Scientist: The target is otoraplin from Osteoglossiformes: MSRTTRLSLLLLTLCSASSAPPVDKLADAKLCADKECAYTISVARANEDFAAPDCRFINLKKGQMIYIYSKLLPKEGAGVFWSGSVYSDRYVDQMGVIGYFPRNLVTEIHVYNEDPIKVATTDVDFYCI

The starting minibinder is: QSELLYVQLFVDANRIKSEKERQKMLEFYKQAAREGENADEFAEIFIEKIENDEDLRKYADRFKEAFEEWKILISQ

Predicted complex (target, then binder):
Amino acid sequence: MSRTTRLSLLLLTLCSASSAPPVDKLADAKLCADKECAYTISVARANEDFAAPDCRFINLKKGQMIYIYSKLLPKEGAGVFWSGSVYSDRYVDQMGVIGYFPRNLVTEIHVYNEDPIKVATTDVDFYCI
Amino acid sequence: QSELLYVQLFVDANRIKSEKERQKMLEFYKQAAREGENADEFAEIFIEKIENDEDLRKYADRFKEAFEEWKILISQ
Repeated sequence: MSRTTRLSLLLLTLCSASSAPPVDKLADAKLCADKECAYTISVARANEDFAAPDCRFINLKKGQMIYIYSKLLPKEGAGVFWSGSVYSDRYVDQMGVIGYFPRNLVTEIHVYNEDPIKVATTDVDFYCI
Repeated sequence: QSELLYVQLFVDANRIKSEKERQKMLEFYKQAAREGENADEFAEIFIEKIENDEDLRKYADRFKEAFEEWKILISQ
């Protein structure tokens, strides 16, 4: 388990090192609980596994709790993505990292903020490291 | 919900840009999580560690704010 975790961290480091070129934006606007998108909108549960294709995204395991920090408003032809952090049993290996995942893979359990505001995205929203 | 506080404070710690300061903050987080018996106590211990550290005390207000926001949120 710990050796597999170490290998996963090494792969993420290599991905981060290669992310110097501009990254395609997934959306031009997003919904957040606040202007800085600092606080959660809701909590959801993953309906199925999701493997992150690059460092902008976060892996999901079926049954995981995910705390949602932003909901992207899709561009024409783009998929619908939310961003959040998974709850992990207080070990710091996986918790506290925010990443994107397809909206349709989760079911909201509880909504903390029912009137989220529209915020413009920037390149920083899609740059990971 | 207690899990939210653990996630929120970890997210805030990860937003620290200095790698050295971020790693020290995450170590304080882990220590506080082991020492505290519940979410409230965890956050209080964590914030105290931050306030008592010469390098990290500049971040204390952010974590205090997040803790207060969480208390408001769960009281609704």

Colleague: All structures and outcomes here are model predictions, so experiments might show something different.

Scientist: Binder Q1, at the N-terminus, has no stable contact with the target. What is your verdict on Q1→W: a help, a hindrance, or neither for binding?

Colleague: A large predicted hindrance. The variant cannot be placed reliably on the target, so there are no contacts to explain the loss. The starting design remains the incumbent, the best so far.

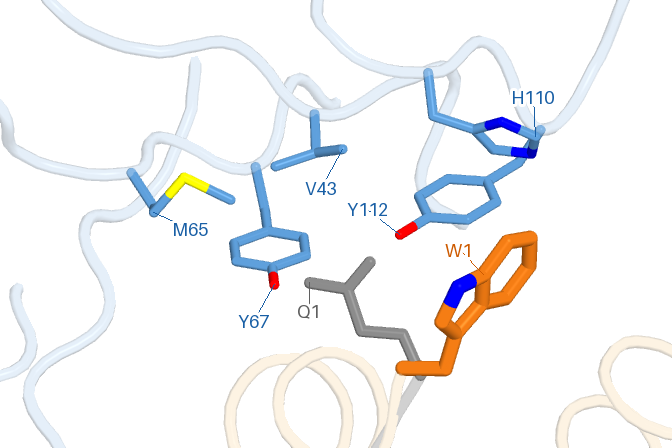
Q1→W, with the old side chain in gray, the new one in orange, and target residues including Y67, H110 and Y112 in blue. Only one of the repeated predictions is pictured each time, with dashes for its possible hydrogen bonds; the text goes by what most predictions agree on, which may be fewer bonds.

Scientist: Binder Q8, in helix 1, lies against target Y39 and Y69 and hydrogen-bonds to Y69 and the A38 backbone. Does Q8→K outperform the incumbent?

Colleague: No, it is predicted to underperform badly, and no dependable binding arrangement emerges. Glutamine's amide can both donate and accept hydrogen bonds, a role that charged, donor-only lysine probably cannot fill.

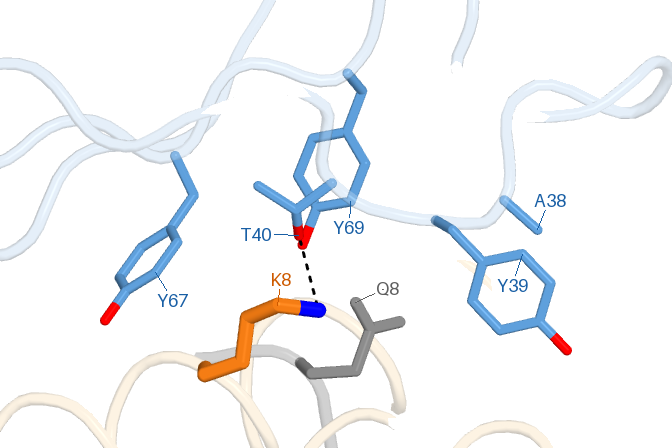
Q8→K with target A38, Y39 and Y69.

Scientist: Binder R34, in helix 2, makes no lasting target contact. Does R34→E disrupt association?

Colleague: Yes, modelled association is severely disrupted, leaving the binder's placement uncertain. Reversing the charge might upset longer-range electrostatics or the binder's own fold, but direct contacts give no explanation.

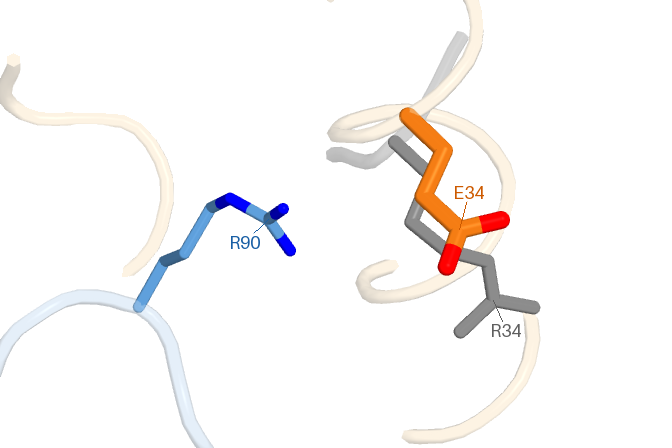
R34→E, overlaid on the incumbent's pose, with target R90.

Scientist: Binder L4, in helix 1, nestles against target T40, Y67 and Y112. Does L4→V improve affinity?

Colleague: No, predicted affinity drops sharply, and the complex is no longer well defined. Valine is shorter and branches next to the backbone, so it may both fall short of the tyrosines and weaken the helix.

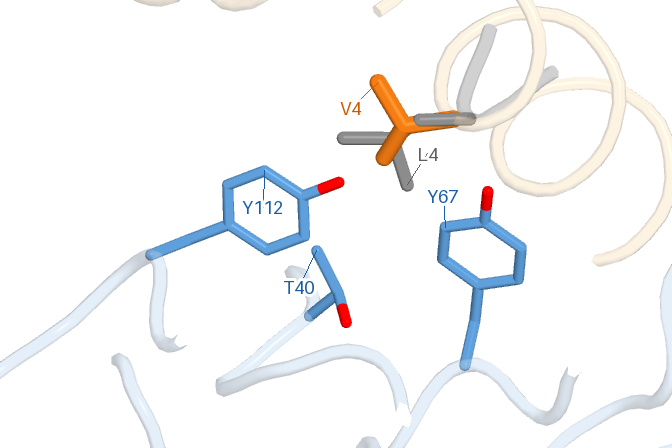
L4→V with target T40, Y67 and Y112.

Scientist: Binder Y6, also in helix 1, only grazes target Y87 and M95. Would Y6→M be expected to raise or lower binding?

Colleague: Lower it greatly, according to the prediction. There is no trustworthy bound structure to inspect, though the aromatic ring may support the edge of the interface in a way that flexible methionine cannot.

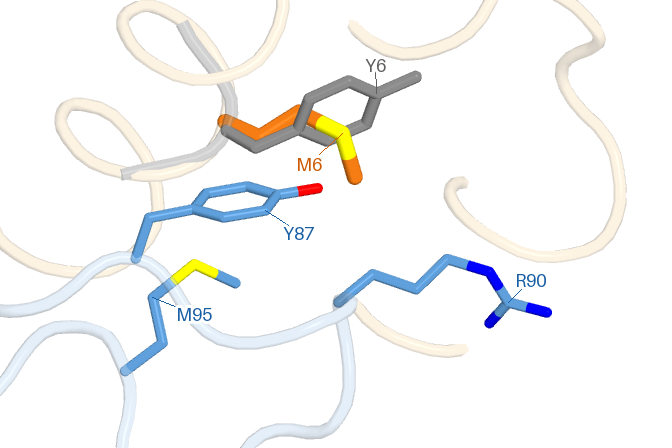
Y6→M, overlaid on the incumbent's pose, with target Y87, R90 and M95.

Scientist: Further along helix 1, binder R15 hydrogen-bonds to the backbone of target C37 and rests against A38. Is R15→L a help, a hindrance, or neither?

Colleague: A major hindrance to computed binding, with the docking left unresolved. Leucine's side chain cannot donate a hydrogen bond, so the binder probably loses a tether to that target loop.

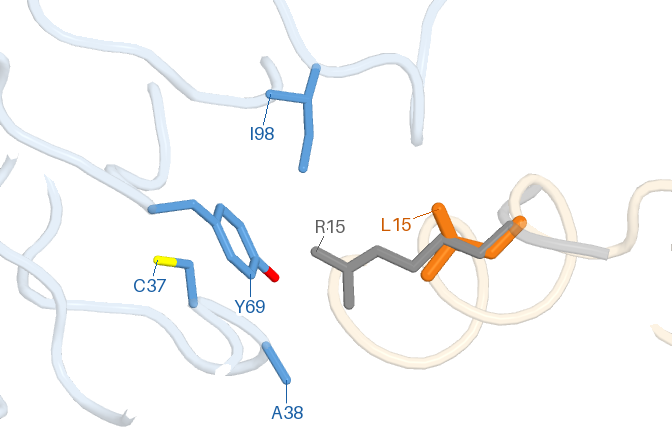
R15→L, overlaid on the incumbent's pose, with target C37 and A38.

Scientist: Binder E69, in helix 4, leans on target Y39. Does E69→H outperform the incumbent, which is still the starting design?

Colleague: Yes, it is predicted to outperform by a wide margin and becomes the incumbent. H69 still meets target Y39, while binder F10 loses contact with target V92. Since the partner at this site is unchanged, the gain may come from chemistry: a largely neutral imidazole ring plausibly suits a tyrosine's surface better than a carboxylate, which is costly to shield from water.

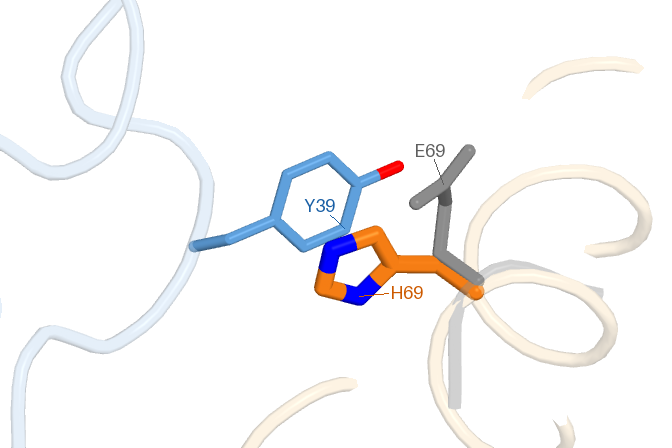
E69→H with target Y39.

Scientist: Binder A33, in helix 2, has no consistent partner on the target. Does A33→F disrupt association?

Colleague: No, predicted association is promoted, and F33 joins H69 in the incumbent. The phenylalanine has no stable target contact in this variant either, but binder Y6 now settles against target Y87, and binder F10 regains target V92. The benefit may be indirect, with the larger side chain helping to position helix 1.

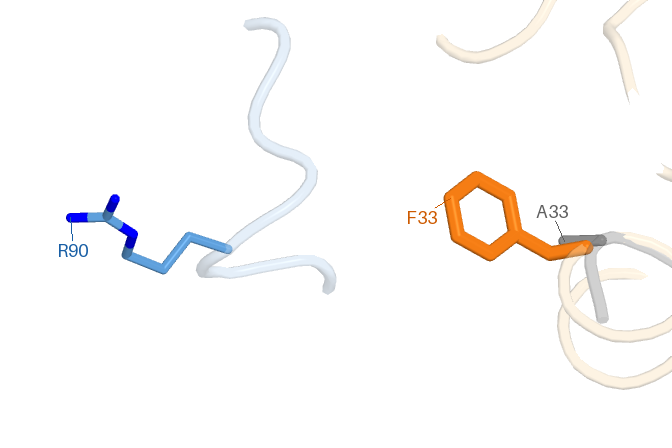
A33→F with target R90.

Scientist: Back to binder Q8, with its hydrogen bonds to target A38 and Y69 and its contact with Y39. Does Q8→M improve affinity?

Colleague: No, computed affinity drops, so glutamine stays. M8 retains target Y39 but loses the hydrogen bonds and the contact with target Y69, and binder R15 no longer rests against target A38. Together with the lysine result, this suggests that the site needs the amide itself, and that similar length is insufficient.

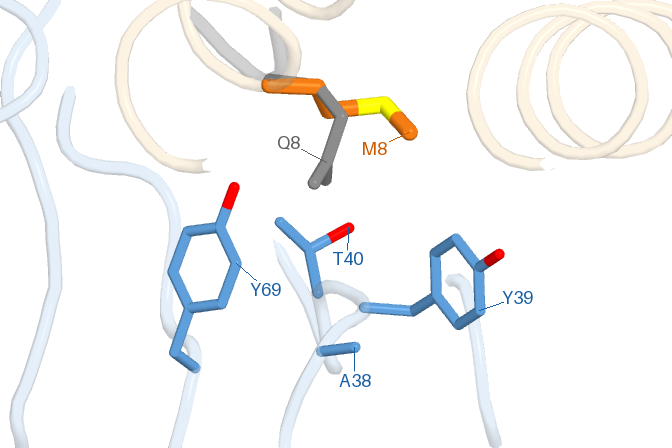
Q8→M with target A38, Y39 and Y69.

Scientist: Binder E65, in helix 4, just brushes target Y39. Would E65→P be expected to raise or lower binding?

Colleague: Lower it, the prediction says, so the incumbent stands. P65 still brushes Y39, but binder R62 loses its hydrogen bond and packing with that tyrosine. Binder L4 gains a backbone hydrogen bond to target Y67, and binder V7 reaches target S85, apparently without compensating. Proline lacks the backbone NH that a helix relies on and probably distorts this stretch.

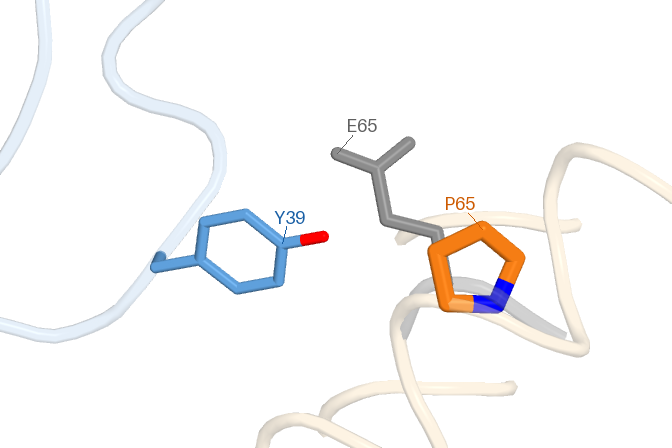
E65→P with target Y39.

Scientist: Binder E3, early in helix 1, lies across target Y67 and Y87. What is your verdict on E3→R: help, hindrance, or neither?

Colleague: Neither, really, for predicted binding, and E3 is retained. Arginine meets the same tyrosines. That tolerance of a charge reversal suggests the contact depends mainly on the hydrocarbon stem the two side chains share.

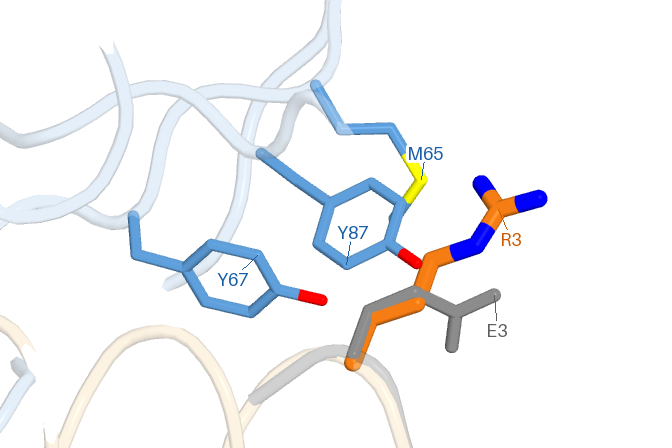
E3→R with target M65, Y67 and Y87.

Scientist: Binder L4 sits among target T40, Y67 and Y112. Does the L4→F variant outperform the incumbent?

Colleague: No, its modelled binding is far poorer, and leucine stays. F4 touches the same residues and makes a backbone hydrogen bond to target Y67, so the contacts alone do not account for the drop. With smaller valine and larger phenylalanine both faring badly, I infer a site that closely matches leucine's shape.

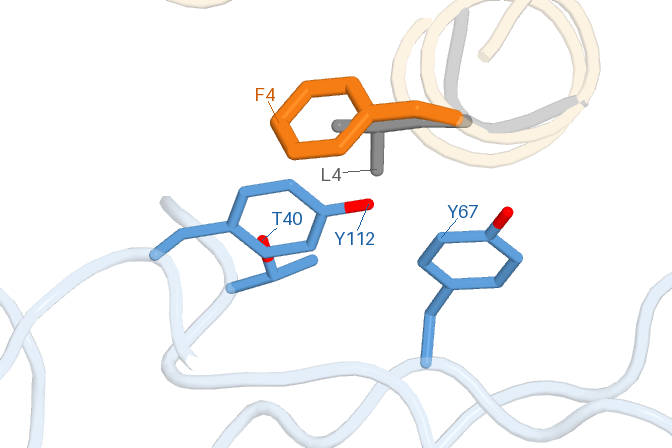
L4→F with target T40, Y67 and Y112.

Scientist: Binder F10, in helix 1, presses against the target loop at V92, M95 and G96. Does F10→G disrupt association?

Colleague: No, association is predicted to strengthen, and G10 enters the incumbent alongside F33 and H69. Glycine only skims target M95 and G96, but binder Y6, V7 and N14 gain packing against target M95, S85 and G96, respectively. Binder R15 gives up its packing and a backbone hydrogen bond with target A38. Glycine usually destabilizes a helix, yet removing the bulky ring may let its neighbours sit closer to the target.

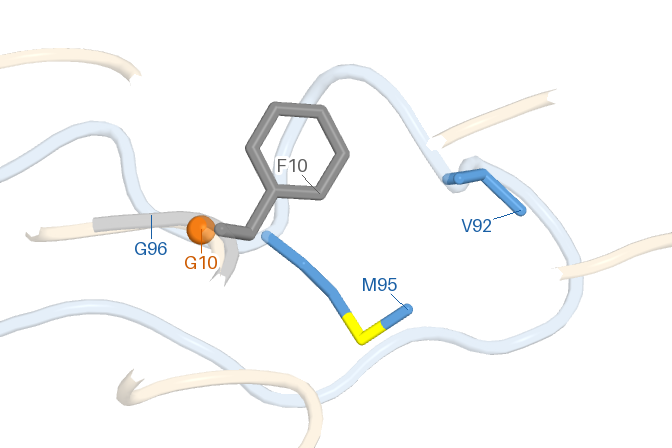
F10→G with target V92, M95 and G96.

Scientist: In this incumbent, binder Q1 makes glancing contact with target Y112. Does Q1→I improve affinity?

Colleague: No, expected affinity falls, and the mutation is dropped. Isoleucine makes fuller contact with Y112, so added contact does not guarantee a better design. The source of the penalty is unclear.

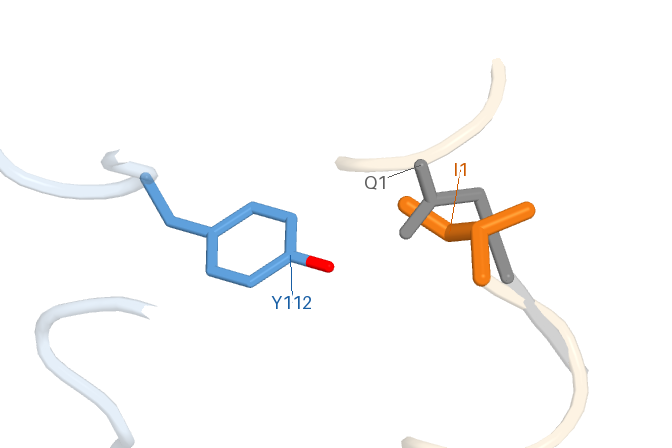
Q1→I with target Y112.

Scientist: Binder R62, in helix 4, lies against target Y39 and hydrogen-bonds to it. Would R62→K be expected to raise or lower binding?

Colleague: Neither; predicted binding is about unchanged, and arginine stays. K62 has no persistent target contact, which suggests that arginine's interactions are dispensable here. It also hints that the earlier proline penalty involves more than losing them.

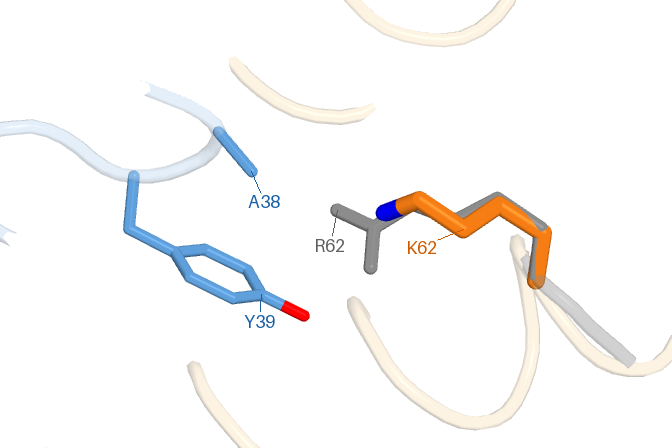
R62→K with target A38 and Y39.

Scientist: Take binder Q1 again, at the fringe of target Y112. Is Q1→M a help, a hindrance, or neither?

Colleague: Neither, as modelled, so the incumbent holds. Methionine rests against Y112 as isoleucine does, but without the penalty. Its flexible, unbranched chain may be easier to accommodate than branched isoleucine or bulky tryptophan.

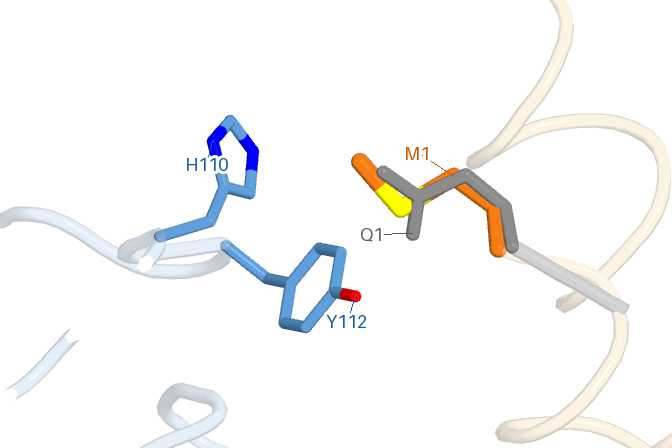
Q1→M with target H110 and Y112.

Scientist: And Q1→S, replacing that same lightly touching glutamine: does it outperform the incumbent?

Colleague: No, they are predicted to perform alike, and Q1 remains. Serine makes no sustained contact with the target, so touching target Y112 from this position seems to contribute little.

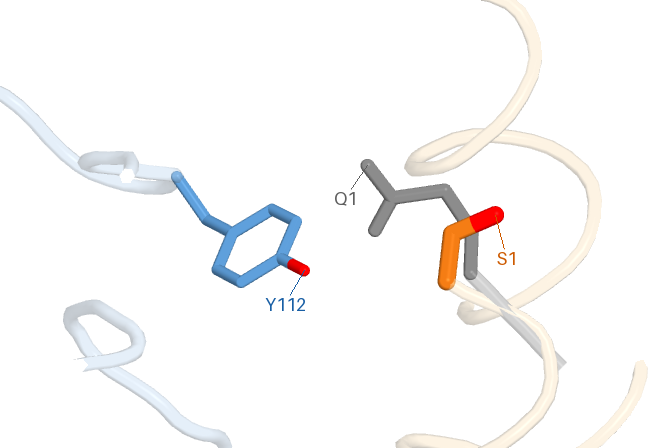
Q1→S with target Y112.

Scientist: Which variant ranks highest overall?

Colleague: The one carrying F10→G, A33→F and E69→H, which is predicted to bind far better than the starting design. Its sequence is: QSELLYVQLGVDANRIKSEKERQKMLEFYKQAFREGENADEFAEIFIEKIENDEDLRKYADRFKEAFEHWKILISQ

Its interface is modelled with confidence. In this complex, binder F33 does reach the target, at D89, V92 and M95, and binder K30 forms a salt bridge with target D93.

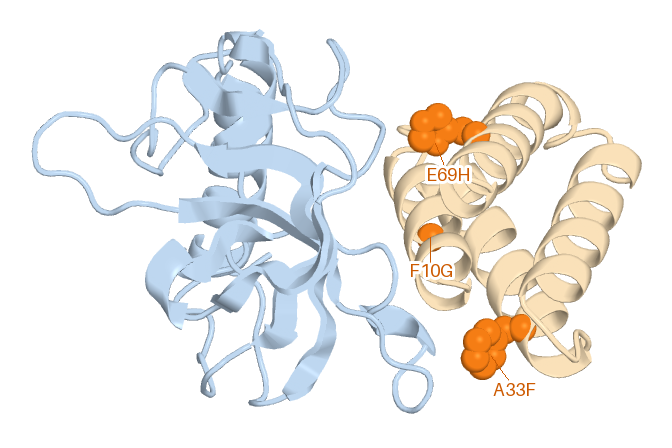
The whole final complex, with the target in pale blue, the binder in pale orange and the mutated positions as orange spheres.

Scientist: So what does this target want from a binder?

Colleague: The predictions favor a helix laid closely across the target's tyrosine-rich surface. Along helix 1, they prefer leucine at binder position 4 against target T40, Y67 and Y112, and tyrosine at 6 beside target Y87 and M95. The favored polar anchors are glutamine at 8, bonding to target A38 and Y69, and arginine at 15, bonding to the target C37 backbone. Binder V7 and V11 add hydrophobic contact and N14 bonds to the target G96 backbone, though no variant tests those three.

Facing target V92, M95 and G96, glycine is favored over phenylalanine at binder position 10, at least with phenylalanine present at 33. On helix 4, histidine is favored over glutamate at 69, against target Y39. There is more latitude elsewhere on the binder: position 3 accepts glutamate or arginine, 62 accepts arginine or lysine, and 1 accepts glutamine, methionine or serine.

The predictions argue against valine or phenylalanine at 4, methionine at 6, lysine or methionine at 8, and leucine at 15. They also disfavor tryptophan or isoleucine at 1, glutamate at 34 and proline at 65, so even positions with little or no target contact need a suitable side chain.